# Designing a minibinder for a bacterial YCII-related domain-containing protein

Target sequence: MPFCHVAITAAPDYLTRRAQHRDAHLARLMALRASGFVVGGGPAPDGKTADIFYRVPDPPDIARVVEEDPYFKGGVWTAYTPAVFDQFLEPWRQPPLVIDGSRAATIVEGRAADADMADFALVEARGAGRLLFGGFFPGGRTLAVMASADAAEAVGGLAETGFWEGQSLTARPWLYVL

Starting binder sequence: SNFGDGELSEEDKEFLSEIIAALQKYIEENKDSMPPIMLNFLRRLIPVLEMMPKEEILEIISKLFPDNEEFQEILARQ

Backbone model:
């Protein structure tokens, strides 16, 4: 079953736009997660971007799944970029919905230098509770949702293994809504 | 699912015990010649094995130790 990352750009006035769509948006995401079609989602703390992780049987359907979202129809989301994972480590837990910004995480991106060892490092990190979920795109590009909200700690947990290309690892803050 | 979702079968308990023992033995025999990065990884791996799906353990061991007879004999019984 293919897993897909969707990087989302929000409208500059998203706070105004989202007020009338938020309940429907959240209800839809929770229904999709309950049906196994959403793995997780949330915005950056500044609200200008979001990242949604879908499980779709047929990757061409991802555009329809995103464009049917009340936020897309309502102009809260103005652009999106899908990418299909080559390998994906699913979260072991589906946490409760948190919309007050209190459950922060870090998205770490980079390029694997040793693909098999980087994969094993993510498997270990998930077992230890440091990785929430994530994986690899074709060509070794990594996206890992790390449990720590501290960017240096999140990056350091992968960088210290030596399995990623030097200085390719970057971090960005993320709110783990679902 | 992982091994911790319920009671492990006796076969799965034995598999886990054998893999842990084999990894500890491998580390002890090779720690002075092994790259420090690999040594650190193997030491970190051992405590999380009991929480991992068996299929992930099989894949990791198969890829890390394709030519190690002890690991391959353990894998062959699975």
């Amino acid at each position: 079953m293919p897993f897909c990352h969707v990087a989302i750009t929000a409208a500059p006035d998203y706070l105004t736009r989202r007020a009338q769509h938020r309940d429907a948006h959240l209800a839809r995401l929770m229904a999709l997660r309950a049906s196994g079609f959403v793995v997780g989602g949330g915005p950056a703390p500044d609200g200008k971007t979001a990242d949604i992780f879908y499980r779709v049987p047929d990757p061409p359907d991802i555009a329809r799944v995103v464009e049917e979202d009340p936020y897309f129809k309502g102009g809260v989301w103005t652009a999106y970029t899908p990418a299909v994972f080559d390998q994906f480590l699913e979260p072991w837990r589906q946490p409760p919905l948190v919309i007050d910004g209190s459950r922060a995480a870090t998205i770490v991106e980079g390029r694997a230098a040793d693909a098999d060892m980087a994969d094993f490092a993510l498997v270990e990190a998930r077992g230890a509770g440091r990785l929430l979920f994530g994986g690899f795109f074709p060509g070794g590009r990594t996206l890992a949702v790390m449990a720590s909200a501290d960017a240096a700690e999140a990056v350091g947990g992968l960088a210290e293994t030596g399995f990623w290309e030097g200085q390719s690892l970057t971090a960005r803050p993320w709110l783990y809504v679902l | 699912s992982n091994f911790g979702d319920g009671e492990l079968s006796e076969e799965d308990k034995e598999f886990l015990s054998e893999i842990i023992a084999a990894l500890q033995k491998y580390i002890e025999e090779n720690k002075d010649s092994m790259p420090p990065i690999m040594l650190n990884f193997l030491r970190r791996l051992i405590p999380v094995l009991e929480m991992m799906p068996k299929e992930e353990i099989l894949e990791i061991i198969s890829k890390l130790f394709p030519d190690n007879e002890e690991f391959q004999e353990i894998l062959a019984r699975q």

All structures and binding outcomes here are computed predictions of the interface, untested by experiment.

1. What happens when the binder takes Glu56Tyr, Ile60Leu and Leu64Phe, all in its third helix? It is predicted to bind worse, so the starting design stays. Glu56 originally forms a salt bridge with target Arg126, while Ile60 and Leu64 cover the target's hydrophobic Met117, Phe120 and Val123. The variant cannot be placed reliably, but tyrosine lacks the charge that bridge needs.

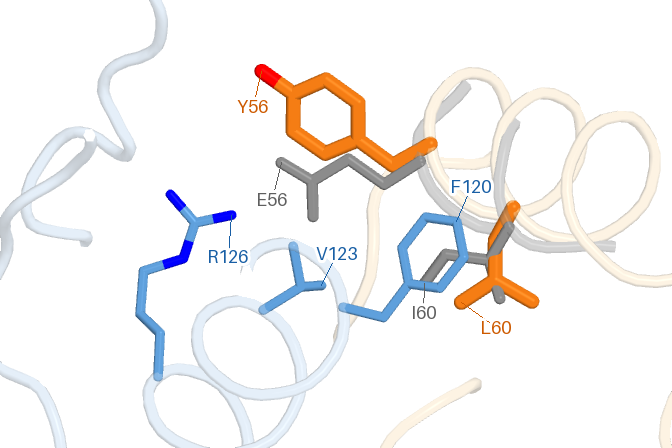
Glu56Tyr and Ile60Leu are overlaid on the earlier pose, with old side chains gray, new ones orange, and target Phe120, Val123 and Arg126 blue. In every panel, a dashed line is a polar contact in that particular model; the text counts only contacts that most of the models share.

2. How does the binder fare with Leu45Arg, Met52Ile and Ile60Val? These swaps are predicted to weaken binding greatly and are dropped. Leu45, in the second helix, only grazes target Glu124, while the loop residue Met52 joins Ile60 against target Val123. Shorter side chains might lose that reach, though no dependable model of the complex emerges to show it.

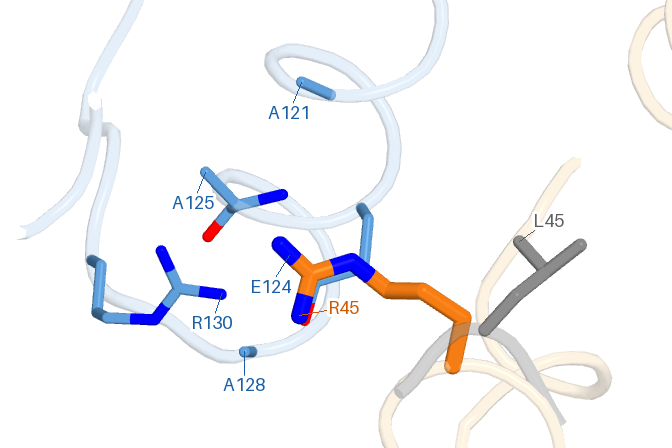
Leu45Arg is overlaid on the earlier pose near target Glu124, Ala128 and Arg130.

3. What about Ile37Tyr, Leu45Lys and Leu64Trp? Predicted binding is far worse, and the starting design remains. Binder Ile37 rests against target Thr161 and Phe163, and Leu64 against target Met117 and Phe120. Large rings may crowd these sites, but the variant's placement is uncertain and no single swap can be blamed.

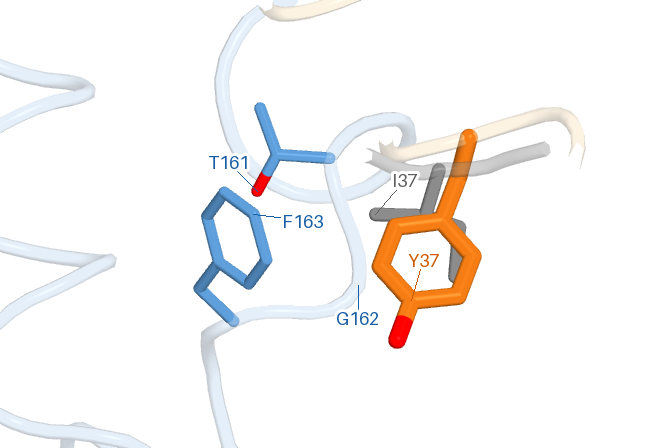
Ile37Tyr is overlaid on the earlier pose beside target Thr161, Gly162 and Phe163.

4. What does Ile37Pro do alone in the second helix? It is predicted to strengthen binding greatly and gives the best design so far. Proline keeps the contact with target Phe163 but leaves Thr161. Binder Glu56 replaces Met52 against target Val123, and binder Lys63 loses its salt bridge to target Asp116. These contacts hardly explain the gain; proline's rigid ring may steady the backbone here.

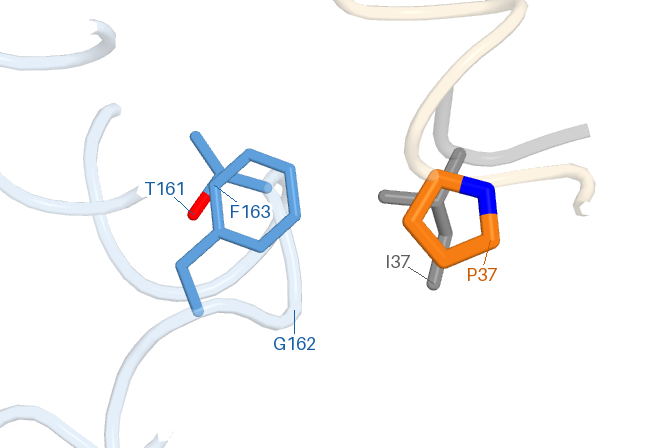
Ile37Pro appears with target Thr161, Gly162 and Phe163.

5. Does Pro53Lys, in the loop before the third helix, make a difference? The swap is predicted to improve binding and is kept. Proline lies against target Trp92, whereas lysine finds no lasting partner in this model. The Met52 contact and Lys63 bridge lost in round 4 return, although binder Ile60 leaves target Val123. The benefit may therefore be indirect, through a loop that settles differently.

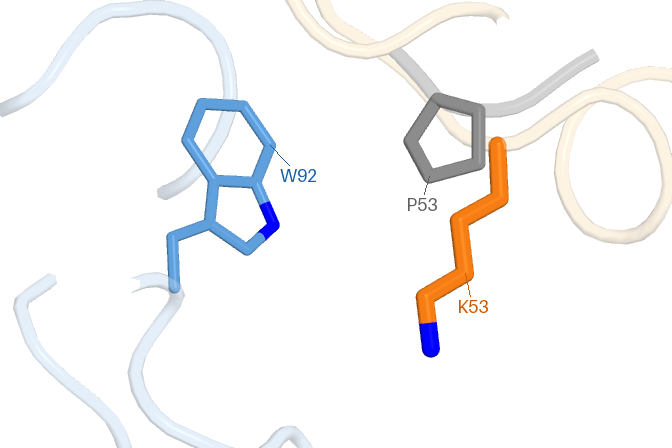
Pro53Lys is shown with target Trp92.

6. What follows from Phe3Thr and Leu45Asn? The pair is predicted to impair binding severely and is discarded. Binder Phe3, in a loop, has no stable hold on the target, and Leu45 only brushes target Glu124, so direct contacts explain little. The variant has no trustworthy pose; losing two hydrophobic side chains might unsettle the binder's own fold.

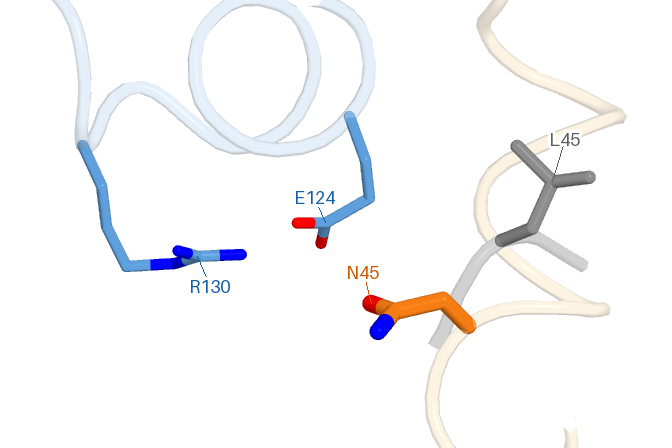
Leu45Asn is shown near target Glu124 and Arg130.

7. How much does Ile60Val matter by itself? The variant is predicted to bind far worse, so isoleucine stays. Both side chains touch target Phe120, leaving no lost partner to explain the drop. Valine is one carbon smaller and may fill the space beside that ring less snugly.

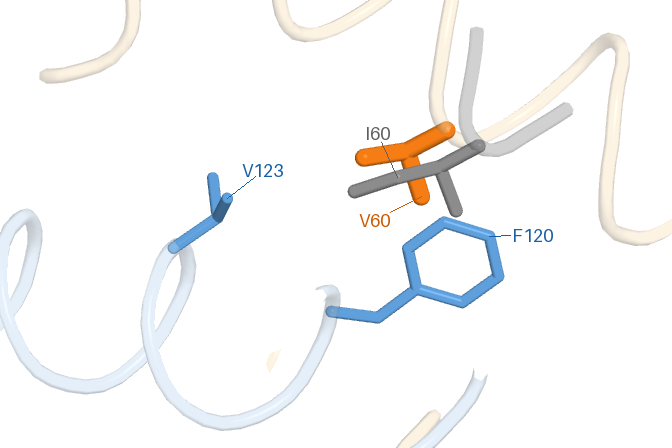
Ile60Val appears beside target Phe120 and Val123.

8. What if the second helix takes Arg44Tyr and Met51Gln? Binding is predicted to weaken sharply, and neither is kept. Arg44 lies along target Glu124, while Met51 touches target Trp92 and Gly127. Removing a positive charge beside an acid and making a hydrophobic contact polar could both cost something, but the new contacts cannot be modelled with confidence.

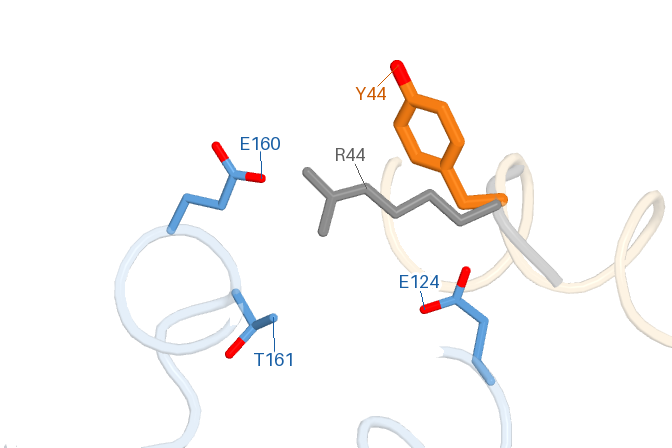
Arg44Tyr is overlaid on the earlier pose near target Glu124, Glu160 and Thr161.

9. How does Glu56Lys combine with Ile60Val? This design is predicted to bind far worse than the best design so far and is set aside. Lysine trades the bridge with target Arg126 for one with Asp119. Val60 still meets target Phe120, but binder Leu64 loses that ring and Pro37 loses target Phe163. Since Ile60Val is costly alone, the charge reversal's share is unclear.

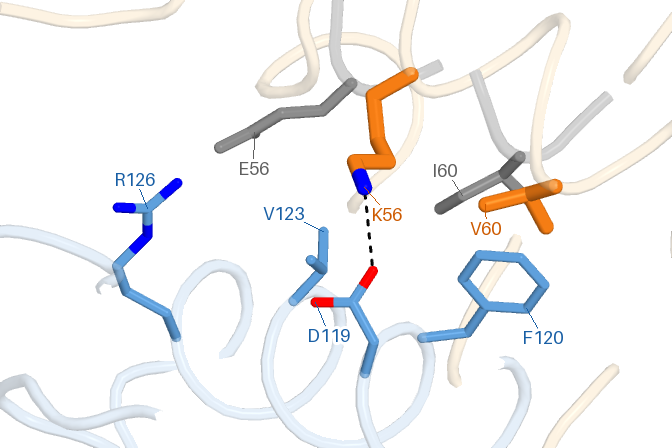
Glu56Lys and Ile60Val appear with target Asp119, Phe120, Val123 and Arg126.

10. And Glu56Lys with Arg44Tyr? Together they are predicted to impair binding greatly, so both are dropped. The binder sits differently, with Tyr44 against target Phe120 and Glu124, and Lys56 bridging to target Asp116 instead of Arg126. Repulsion between lysine and that arginine may encourage the shift.

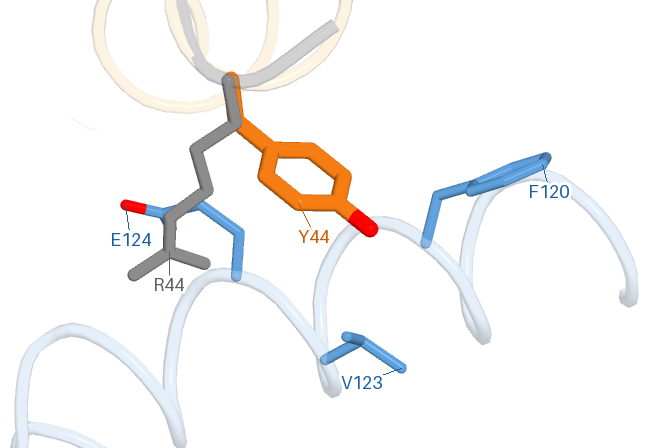
Arg44Tyr is shown with target Phe120, Val123 and Glu124, the old binder overlaid on the new pose.

11. What comes of Met38Ile in the second helix and Glu59Tyr in the third? They are predicted to strengthen binding, and both carry forward. Ile38 retains target Met117 and adds Phe163. Glu59 sits near target Asp119, a like charge, whereas Tyr59 hydrogen-bonds to it and leans on target Phe120. Binder Phe41 and Leu45 also gain contacts. Less repulsion and broader packing plausibly help, though the swaps' effects cannot be separated.

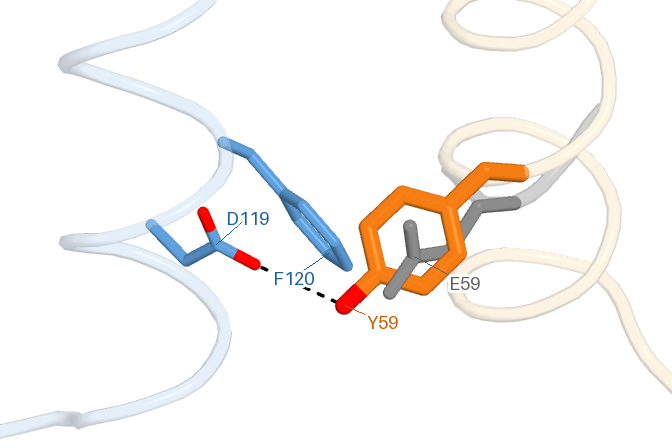
Glu59Tyr appears beside target Asp119 and Phe120.

12. How does another tyrosine, from Leu64Tyr, fare? Predicted binding becomes far worse, and leucine stays. Tyrosine keeps the contact with target Phe120 and adds hydrogen bonds to its backbone and to target Asp119. However, binder Tyr59 and Lys63 lose that ring, and Pro37 loses target Phe163. The larger side chain seems to win its bonds by displacing other packing.

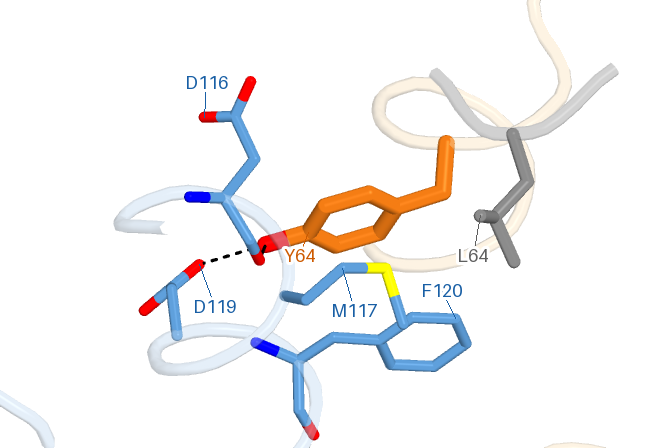
Leu64Tyr is shown among target Asp116, Met117, Asp119 and Phe120.

13. Where do Ile38Val, Arg44Lys and Lys63Leu lead? The resulting binder is predicted to bind worse and is not kept. Val38 loses isoleucine's contacts with target Met117 and Phe163. Lys44 bridges to target Glu160 instead of Glu124, while Leu63 still touches target Phe120. Lost packing at position 38 is a plausible cause, but is not tested alone.

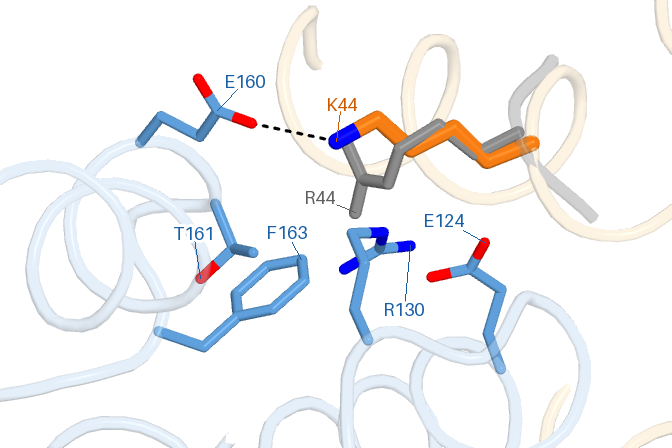
Arg44Lys appears with target Glu124, Arg130 and Glu160.

14. What is the effect of Phe41Leu, Glu56Trp and Leu64Phe? They are predicted to weaken binding greatly and are discarded. Binder Phe41 spans target Met117, Phe120, Ala121, Glu124 and Phe163; leucine misses Met117 and Phe163. Trp56 touches target Trp92 and Arg126 but forms no salt bridge. Phe64 adds target Asp116 while binder Tyr59 loses target Phe120, again suggesting crowding.

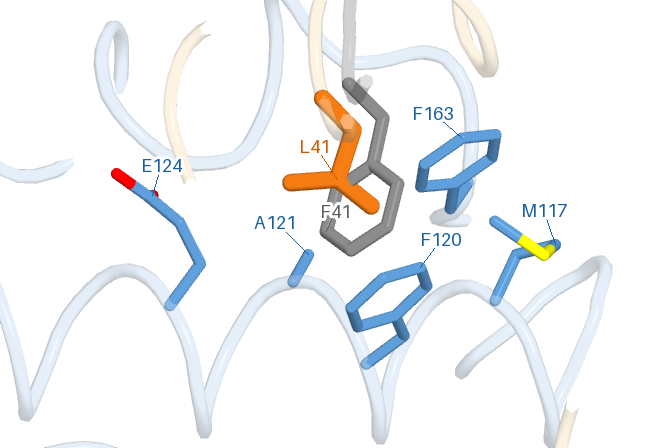
Phe41Leu is shown among target Met117, Phe120, Ala121, Glu124 and Phe163.

15. What do Glu11Asp, Val48Ser and Glu56Asp bring? They are predicted to improve binding and are kept. Val48 touches target Gly127 and Ala128, whereas serine hydrogen-bonds to target Glu124. Binder Arg44 moves its salt bridge from that acid to target Glu160. Asp56 preserves the bridge to target Arg126, and position 11, in the first helix, has no steady target contact either way. Giving both target acids a partner may explain the gain, though no swap is isolated.

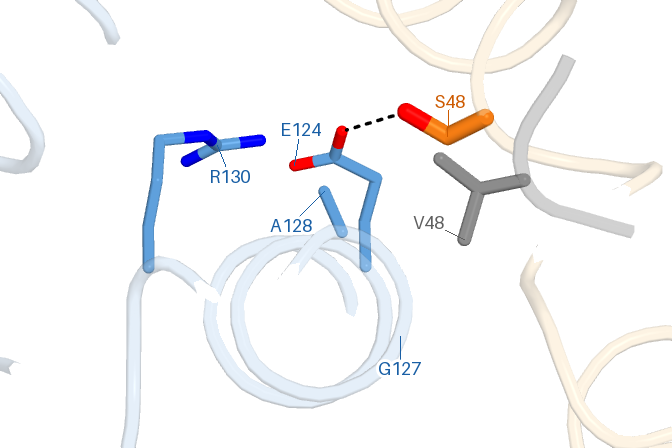
Val48Ser appears with target Glu124, Gly127, Ala128 and Arg130.

The best design overall comes from round 15 and is predicted to bind far better than the start. It carries Glu11Asp, Ile37Pro, Met38Ile, Val48Ser, Pro53Lys, Glu56Asp and Glu59Tyr.

Final binder sequence: SNFGDGELSEDDKEFLSEIIAALQKYIEENKDSMPPPILNFLRRLIPSLEMMKKEDILYIISKLFPDNEEFQEILARQ

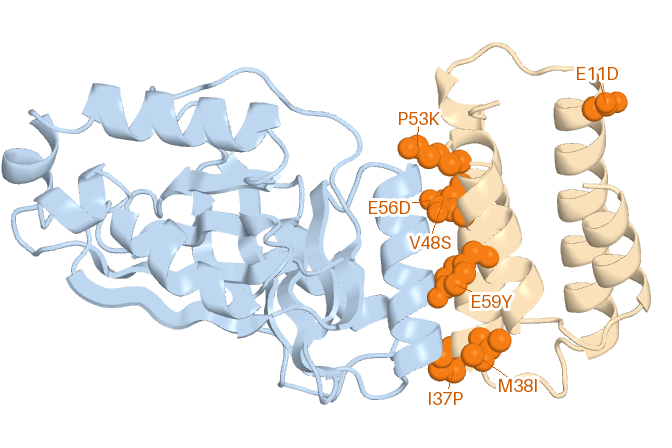
The final complex shows the target in pale blue and the binder in pale orange, with side chains that differ from the start as orange spheres.

The predictions favor closely fitted hydrophobic cover for target Met117, Phe120, Val123 and Phe163, supplied by binder Pro37, Ile38, Phe41, Ile60 and Leu64. Around that patch they favor complementary polar groups on the binder: an acid at 56 for target Arg126, tyrosine at 59 for target Asp119, serine at 48 for target Glu124, and arginine at 44 for target Glu160. Single swaps support proline at 37 and lysine over proline at 53.

The clearest things to avoid are shrinking binder Ile60 to valine and enlarging Leu64 to tyrosine. With less certainty, because the swaps come in groups, the predictions also disfavor other aromatic rings at 64, smaller side chains at 38 or 41, polar replacements for Leu45, and losing the negative charge at 56.